Client: The target is a response regulator from Cytophagales, possibly just one domain of it.

Target sequence: MPSSNRLLNSPSLQRKISVFIVDDDEDDRQFIHRAFQNVGAKHQIVQFEDGEQLMESLIGRSDSAEKIARCALIILDVNMHRMSGIEVLNAIKSNDLLKHIPTVMLSTSIEEDLVQTAYQMGANGYLQKPNLMDDYNHLVISMQACFLEVPSVRWSTLV

Starting binder: DREREIKKIKKNIKKLEKYREKVKEEKKEEEEEGDGDDIDSTKSIIQMYAFFLDILREQLRELQ

A model of the two together, with the target as the first chain:
């Protein structure tokens, strides 16, 4: 029998949930980060400027398994200069170690073709970026309720 | 664990319903006072809550 219960019994994997923000606009990253602070979030918020930085953090490092296991949500900007959000989404959902992580796309505008493409690739949400700080608070409250406060990951049922 | 998850999902549904209704009430008050600067933004937030509520309700149905 494989030792699949080893991850379930690891205290370090159960102590702190993280949220990754991937956006090349520093102001947008800070609005989201501040929204988590405003709602009293205790999760670790980790910001990335692009998809390459994200993938370098998650792949091929001695702590990759722990980082992946702790990451409960990726908030991913669609319009980025180096790798588009769609390209990053594809990289995440094509990787057997990462594809289980809920990924919500944010865009300054809603384009039906991109929305359809993102969902076909496995995105868990596609929303327009709010214009106001208070609206970011509403967004973050909702994401917490759906992805961070309700256990949706079961080791034996992940696909 | 399943019963605990069901209780948490139900609690979060009620929480998001409450927030959505509060946003609707604030929008109604702004329209009556003639201070409706961001009507489209408020509609977007109400739709955002509806989106996430649908996710939670589906999760609840799958567990029951």
């Amino acid at each position: 029998m494989p030792s699949s219960n080893r991850l379930l019994n690891s205290p370090s994997l159960q102590r702190k949930i993280s949220v990754f923000i991937v956006d090349d606009d520093e102001d947008d990253r800070q609005f989201i980060h501040r929204a988590f602070q405003n709602v009293g979030a205790k999760h670790q918020i980790v910001q990335f400027e692009d998809g390459e930085q994200l993938m370098e953090s998650l792949i091929g490092r001695s702590d990759s398994a722990e980082k992946i296991a702790r990451c409960a949500l990726i908030i991913l900007d669609v319009n980025m200069h180096r790798m588009s959000g769609i390209e990053v989404l594809n990289a995440i959902k094509s990787n057997d170690l990462l594809k289980h992580i809920p990924t919500v796309m944010l865009s300054t505008s809603i384009e039906e073709d991109l929305v359809q493409t993102a969902y076909q690739m496995g995105a868990n949400g596609y929303l327009q970026k709010p214009n106001l700080m208070d609206d970011y608070n509403h967004l973050v409250i909702s994401m917490q309720a759906c992805f961070l406060e309700v256990p949706s990951v079961r080791w034996s049922t992940l696909v | 664990d399943r019963e605990r998850e069901i209780k948490k999902i139900k609690k979060n549904i009620k929480k998001l319903e409450k927030y959505r209704e509060k946003v609707k009430e604030e929008k109604k008050e702004e329209e009556e006072e003639g201070d409706g600067d961001d009507i489209d933004s408020t509609k977007s937030i109400i739709q955002m809550y509806a989106f996430f509520l649908d996710i939670l309700r589906e999760q609840l149905r799958e567990l029951q």

Consultant: All structures and outcomes here come from computer prediction, not from laboratory measurement.

Client: What do Leu16Asn and Leu56Trp do in the first trial?

Consultant: They are expected to reduce affinity greatly. Leu16, in the binder's first helix, lies against target Ser142 and Ala145, and Leu56, in the second, against Ala145 and Cys146. The mutant has no reliable placement. Added polarity or bulk may disrupt this largely nonpolar patch.

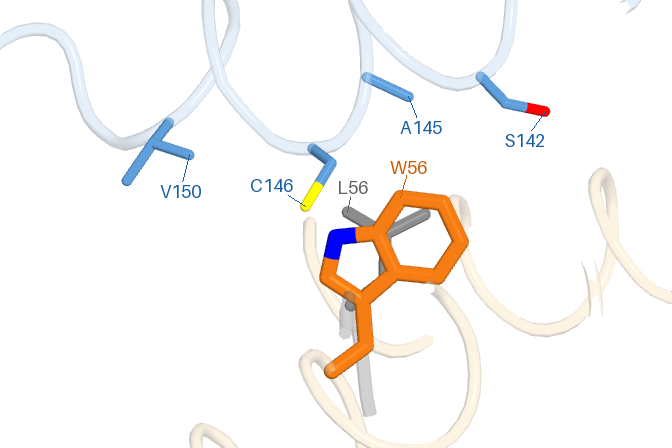
Leu56Trp near target Ala145 and Cys146, with the old side chain gray, the new one orange and target residues blue. Only one of the repeated predictions is pictured each time, with dashes for its possible hydrogen bonds; the description keeps to bonds found in a majority of the models.

Client: What about Tyr19Leu with Met48Asn?

Consultant: That pair is computed to be favorable and carries forward. First-helix Leu19 keeps tyrosine's contact with target Ile141. Second-helix Asn48 gives up methionine's packing against target His138 and Leu139, while binder Glu5 gains target Val150 and Ser152, and binder Phe52 reaches Phe147. The benefit may be indirect.

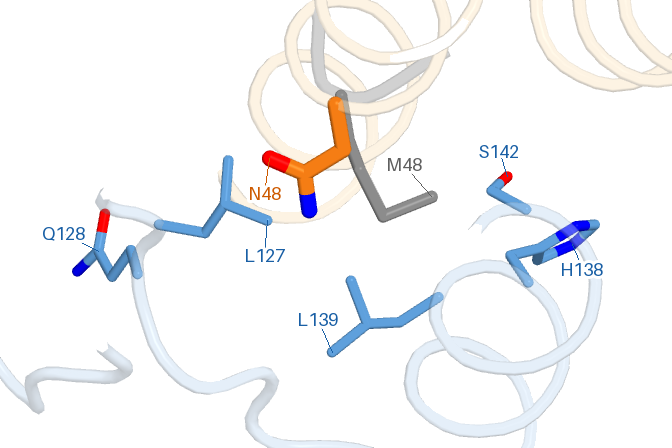
Met48Asn near target Leu127, His138 and Leu139.

Client: And adding Val23Phe, Ser41Arg and Ile45Leu?

Consultant: This is expected to enhance affinity, giving a new best design so far. First-helix Phe23 rests on target His138, which valine only grazed. In the second helix, Arg41 packs against target Leu132 and forms a salt bridge with Asp135, where Leu45 also stays in contact. Charge pairing plausibly helps, though no mutation is isolated.

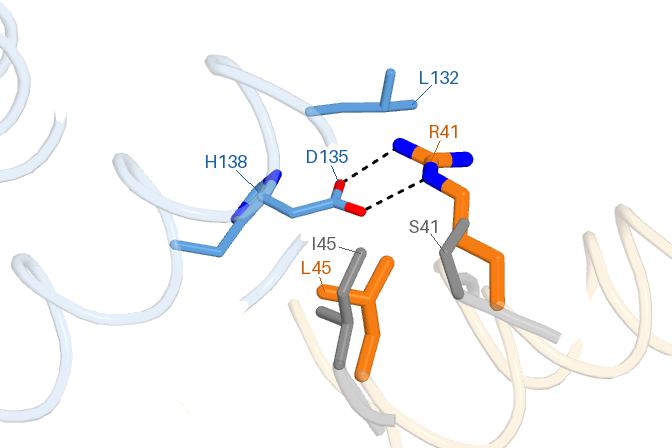
Ser41Arg and Ile45Leu with target Leu132, Asp135 and His138.

Client: How do Lys8Gln, Ala50Ser and Ile55Val fare?

Consultant: They are computed to be neutral and are not kept. First-helix Gln8 still touches target Val150, second-helix Val55 still touches Cys146, and binder position 50 makes no lasting contact. Binder Asn12 and Leu16 regain contacts with target Ala145, without net benefit.

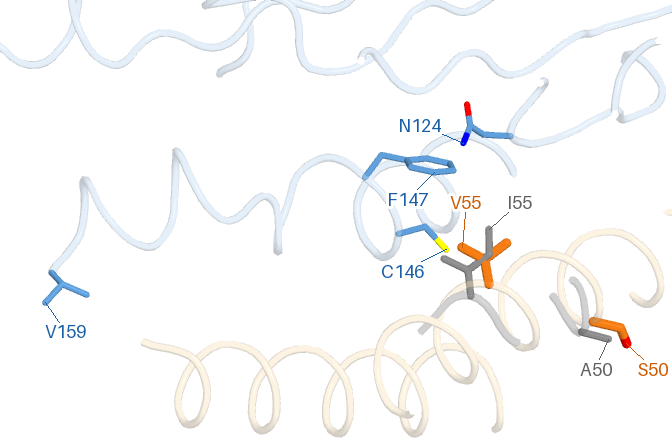
Ile55Val and Ala50Ser, with target Cys146 and Phe147.

Client: What if Lys8Gln comes with Thr42Phe?

Consultant: This design is expected to be a stronger binder, and both mutations stay. Gln8 leaves target Val150 and just brushes Glu149; second-helix position 42 has no stable contact before or after. The Ala145 contacts return, as in the previous trial, and binder Arg41 adds a salt bridge to target Asp134. The mutated residues' own contacts don't explain the gain.

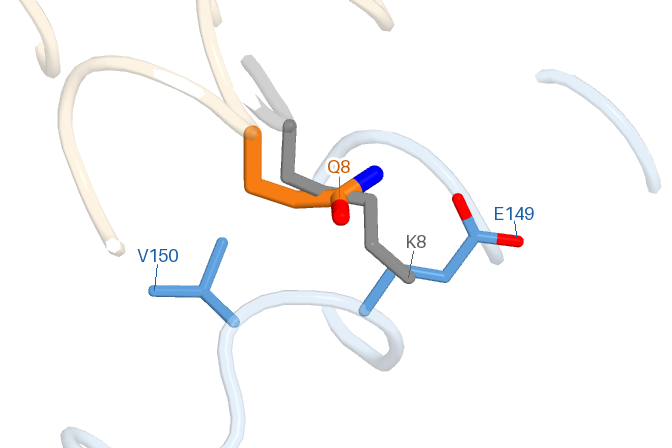
Lys8Gln near target Glu149 and Val150.

Client: What happens with Gln8Lys, Phe51Ser and Leu56Met?

Consultant: Affinity is expected to fall, so they are dropped. Lys8 hydrogen-bonds to the backbone of target Glu149, but second-helix Ser51 loses the ring's contact with Gly125, and Met56 keeps only Cys146. Binder Asn12 and Leu16 also lose contacts with Ala145. Poorer nonpolar packing may be responsible.

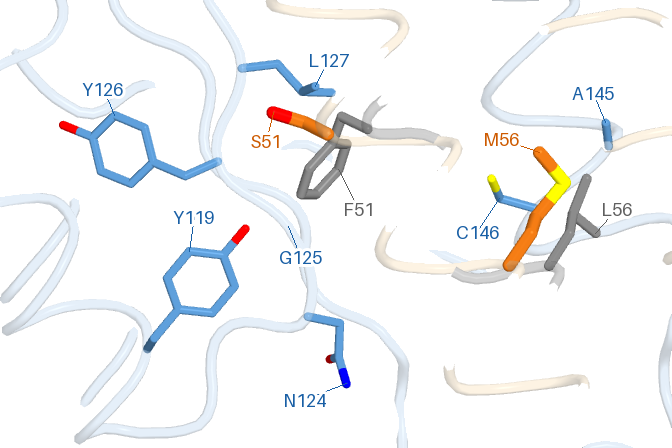
Phe51Ser and Leu56Met with target Gly125, Leu127, Ala145 and Cys146.

Client: And Phe23Lys, Phe51Met and Ile55Leu?

Consultant: These are computed to be unfavorable. Lys23 still meets target His138, Met51 covers Gly125 and adds Leu127, and Leu55 holds Cys146. Binder Arg41 loses target Asp134 and Leu45 loses His138, but the contacts offer no clear culprit.

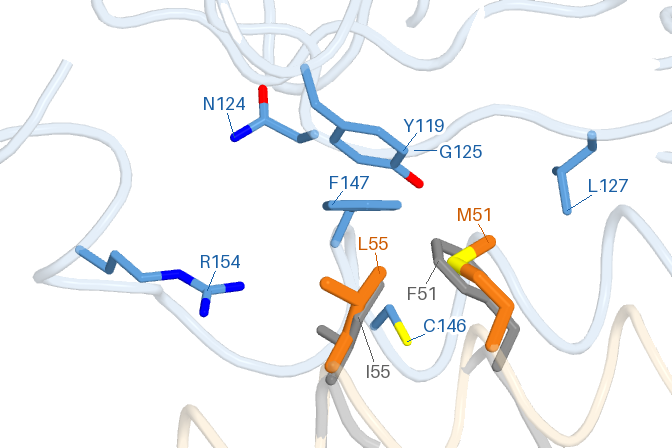
Phe51Met and Ile55Leu near target Gly125, Leu127 and Cys146.

Client: How about Asn12Gly, Leu19Met and Leu56Pro?

Consultant: A far weaker binder is expected. First-helix Gly12 loses asparagine's hydrogen bonds to target Glu149 and the Ala145 backbone. Pro56 hardly reaches target Cys146, and position 19 remains marginal. Glycine and proline also tend to destabilize helices, which may compound the damage.

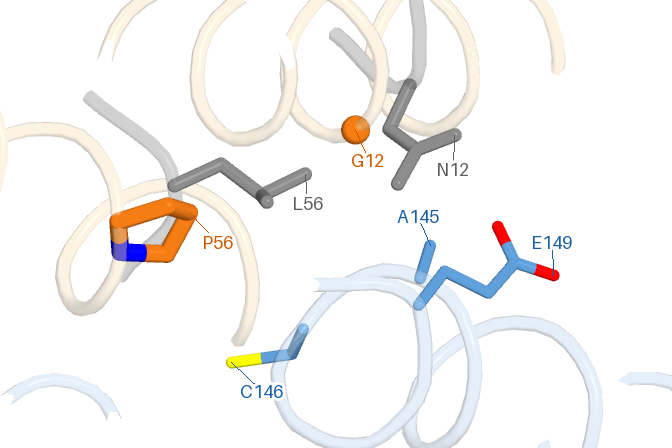
Asn12Gly and Leu56Pro with target Ala145, Cys146 and Glu149.

Client: What do Glu5Ile and Tyr49Asn do?

Consultant: They are expected to reduce affinity. First-helix Ile5 trades glutamate's contacts with target Val150 and Ser152 for Pro151 and Val153. Second-helix Asn49 loses tyrosine's packing and hydrogen bond with target His138. Either lost hydrogen bond could matter.

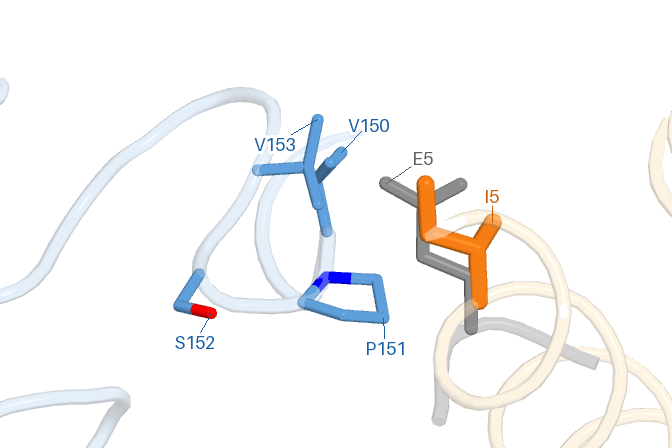
Glu5Ile beside target Val150, Pro151, Ser152 and Val153.

Client: And Asp1Ser with Gln47Asn?

Consultant: Affinity is expected to stay about level, and neither is adopted. Neither the binder's terminal position 1 nor second-helix position 47 engages the target steadily, before or after.

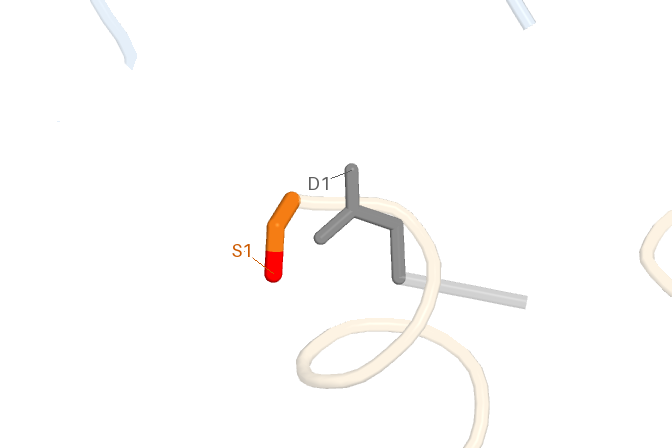
Asp1Ser, with no target residue close enough to draw.

Client: What about Lys27Leu, Leu45Ile and Gln59Arg?

Consultant: The set is computed to be neutral and is left behind. First-helix position 27 stays off the interface, while Ile45 keeps target Asp135 but loses His138. Second-helix Arg59 swaps a hydrogen bond to the target's Cys146 backbone for one to Ser152, perhaps an even exchange.

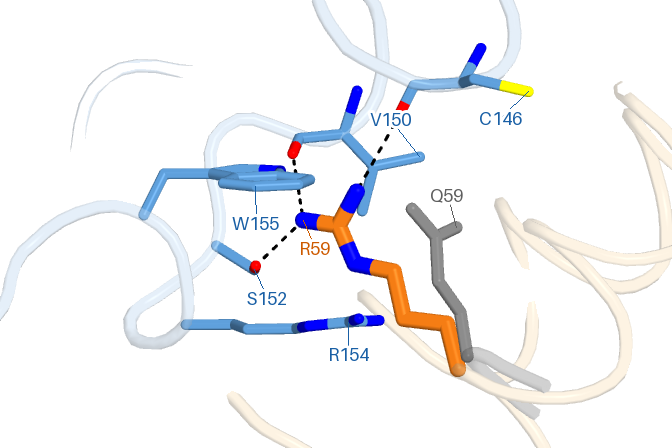
Gln59Arg near target Cys146 and Ser152.

Client: How do Arg41Leu and Ile55Arg compare?

Consultant: They are computed to be strongly unfavorable, and the binder shifts. Leu41 cannot form arginine's salt bridges with target Asp134 and Asp135. Arg55 keeps target Cys146 and reaches Asn124 and Phe147, but brings charge to a largely nonpolar site. Both plausibly hurt.

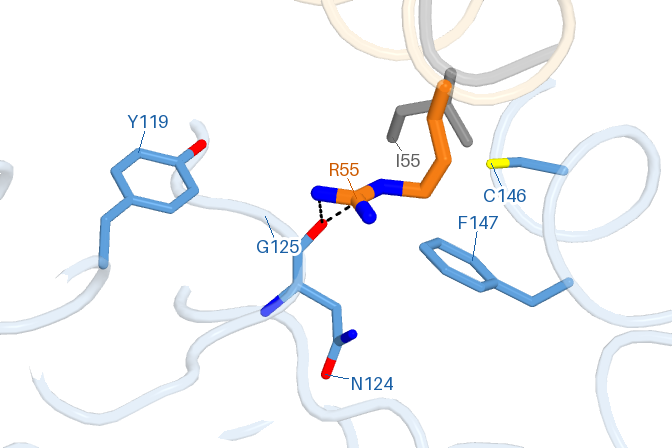
Ile55Arg with target Asn124, Cys146 and Phe147.

Client: And Phe23Ala with Leu45Arg?

Consultant: An equally strong binder is expected, so the best design so far stands. Ala23 loses target His138, while Arg45 hydrogen-bonds to it and pairs with Asp134 and Asp135. Binder Arg41 loses Asp134, suggesting that the arginines compete for the same partners.

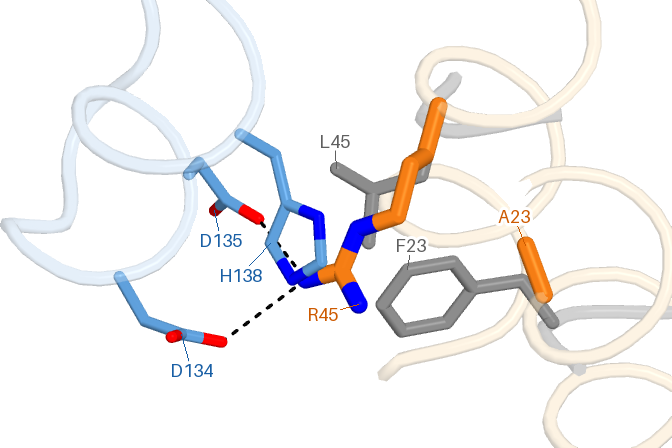
Leu45Arg and Phe23Ala with target Asp134, Asp135 and His138.

Client: What comes of Arg41Glu and Phe51Met?

Consultant: Affinity is expected to drop sharply, and no dependable binding arrangement emerges. Glu41 would put negative charge where arginine paired with target Asp134 and Asp135, so repulsion is a likely cause. Losing the binder's Phe51 ring from target Gly125 may contribute.

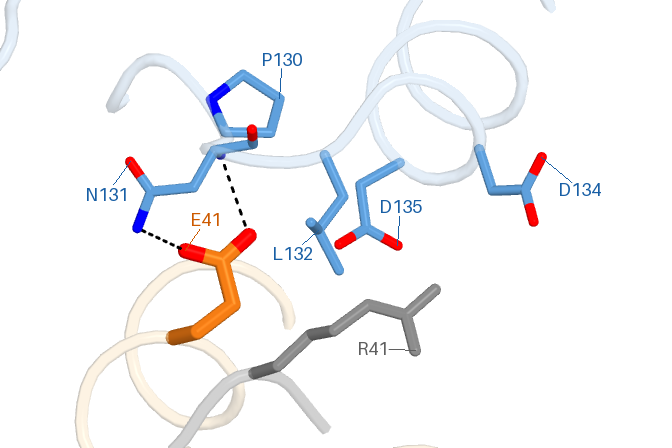
Arg41Glu near target Leu132, Asp134 and Asp135.

Client: What about Phe23Ile and Leu56Ala?

Consultant: These are computed to be neutral and are not retained. Ile23 preserves contact with target His138, while Ala56 loses Ala145 and only skims Cys146. Position 56 apparently tolerates a small, helix-friendly residue.

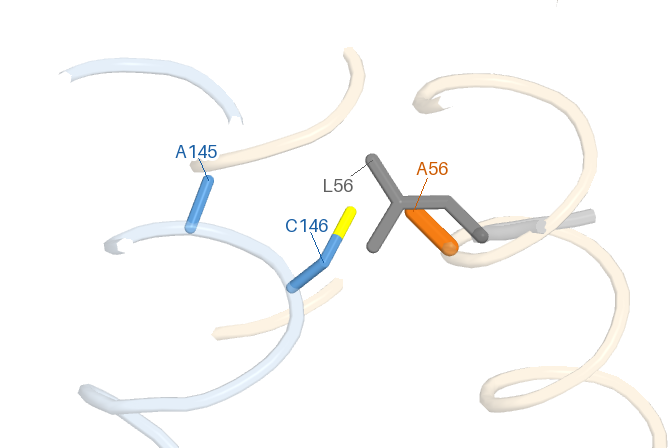
Leu56Ala beside target Ala145 and Cys146.

Client: And Phe51Leu, Phe52Leu and Leu56Phe?

Consultant: They are expected to reduce affinity severely, leaving the binder's placement uncertain. Second-helix Phe52 had nestled among target Leu127, Leu139, Ser142, Met143 and Cys146. Leucine may underfill that pocket, though losing the ring at binder position 51 or crowding 56 could also be responsible.

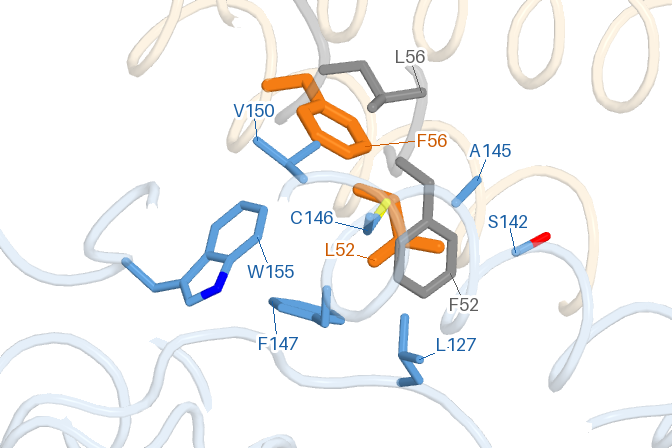
Phe52Leu and Leu56Phe near target Leu127, Ser142, Ala145 and Cys146.

Client: How do Leu16Ala and Leu45Lys fare?

Consultant: This is expected to be a much weaker binder, and it sits differently. Ala16 leaves target Ser142 and Ala145 for Trp155; Lys45 pairs with Asp135 but loses His138. Since arginine was tolerated at 45, the lost leucine at 16 is the likelier cause.

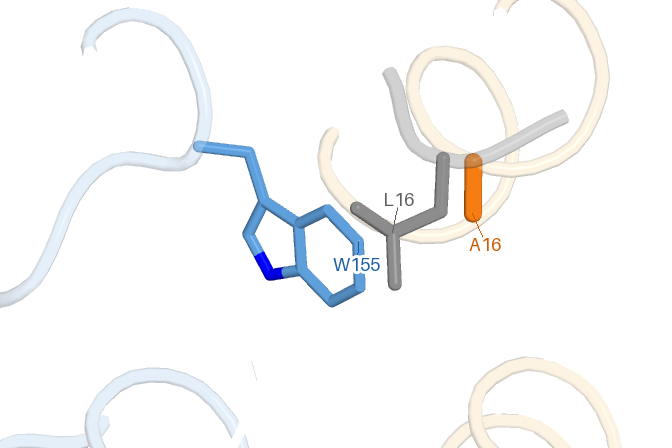
Leu16Ala near target Trp155, with the old binder laid onto the new pose.

Client: What do Asn12Phe and Tyr49Asp do?

Consultant: The pair is computed to be unfavorable. Phe12 spreads over target Ile141, Ser142, Ala145 and Trp155 but loses asparagine's hydrogen bonds, while Asp49 retains His138. The binder moves and its Leu16 loses Ser142 and Ala145, perhaps displaced by the ring.

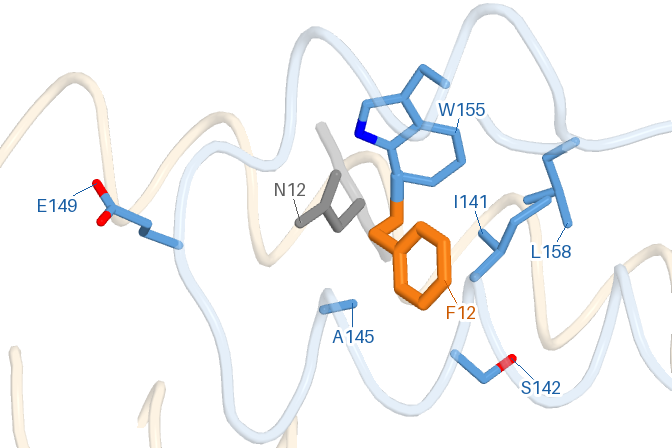
Asn12Phe among target Ile141, Ser142, Ala145 and Trp155.

Client: Which design is best overall?

Consultant: The fifth trial's, carrying Lys8Gln, Tyr19Leu, Val23Phe, Ser41Arg, Thr42Phe, Ile45Leu and Met48Asn. It is expected to be a far stronger binder than the start, with a confidently modelled interface.

Final sequence: DREREIKQIKKNIKKLEKLREKFKEEKKEEEEEGDGDDIDRFKSLIQNYAFFLDILREQLRELQ

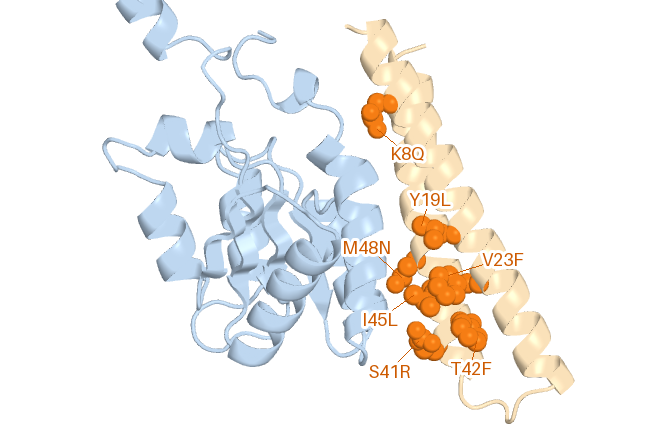
The final complex, target pale blue and binder pale orange, with side chains that differ from the start as orange spheres.

Client: What does this target want from a binder?

Consultant: The predictions favor a nonpolar center: binder Phe52 in the pocket around target Leu139 and Met143, Phe51 over Gly125, Leu16 against Ser142 and Ala145, and modest aliphatic residues at 55 and 56 against Cys146. Around it, they favor binder Arg41 facing target Asp134 and Asp135, with hydrogen bonds from Asn12 to Ala145 and Glu149, Tyr49 to His138, and Glu5 to Ser152. Binder positions 23, 45 and 59 appear more flexible.

They disfavor acidic or nonpolar replacements at binder position 41, a smaller or polar residue at 16, replacing the rings at 51 and 52, charge at 55, aromatics or proline at 56, and glycine or phenylalanine at 12. Because mutations always came in groups, these individual preferences remain inferences.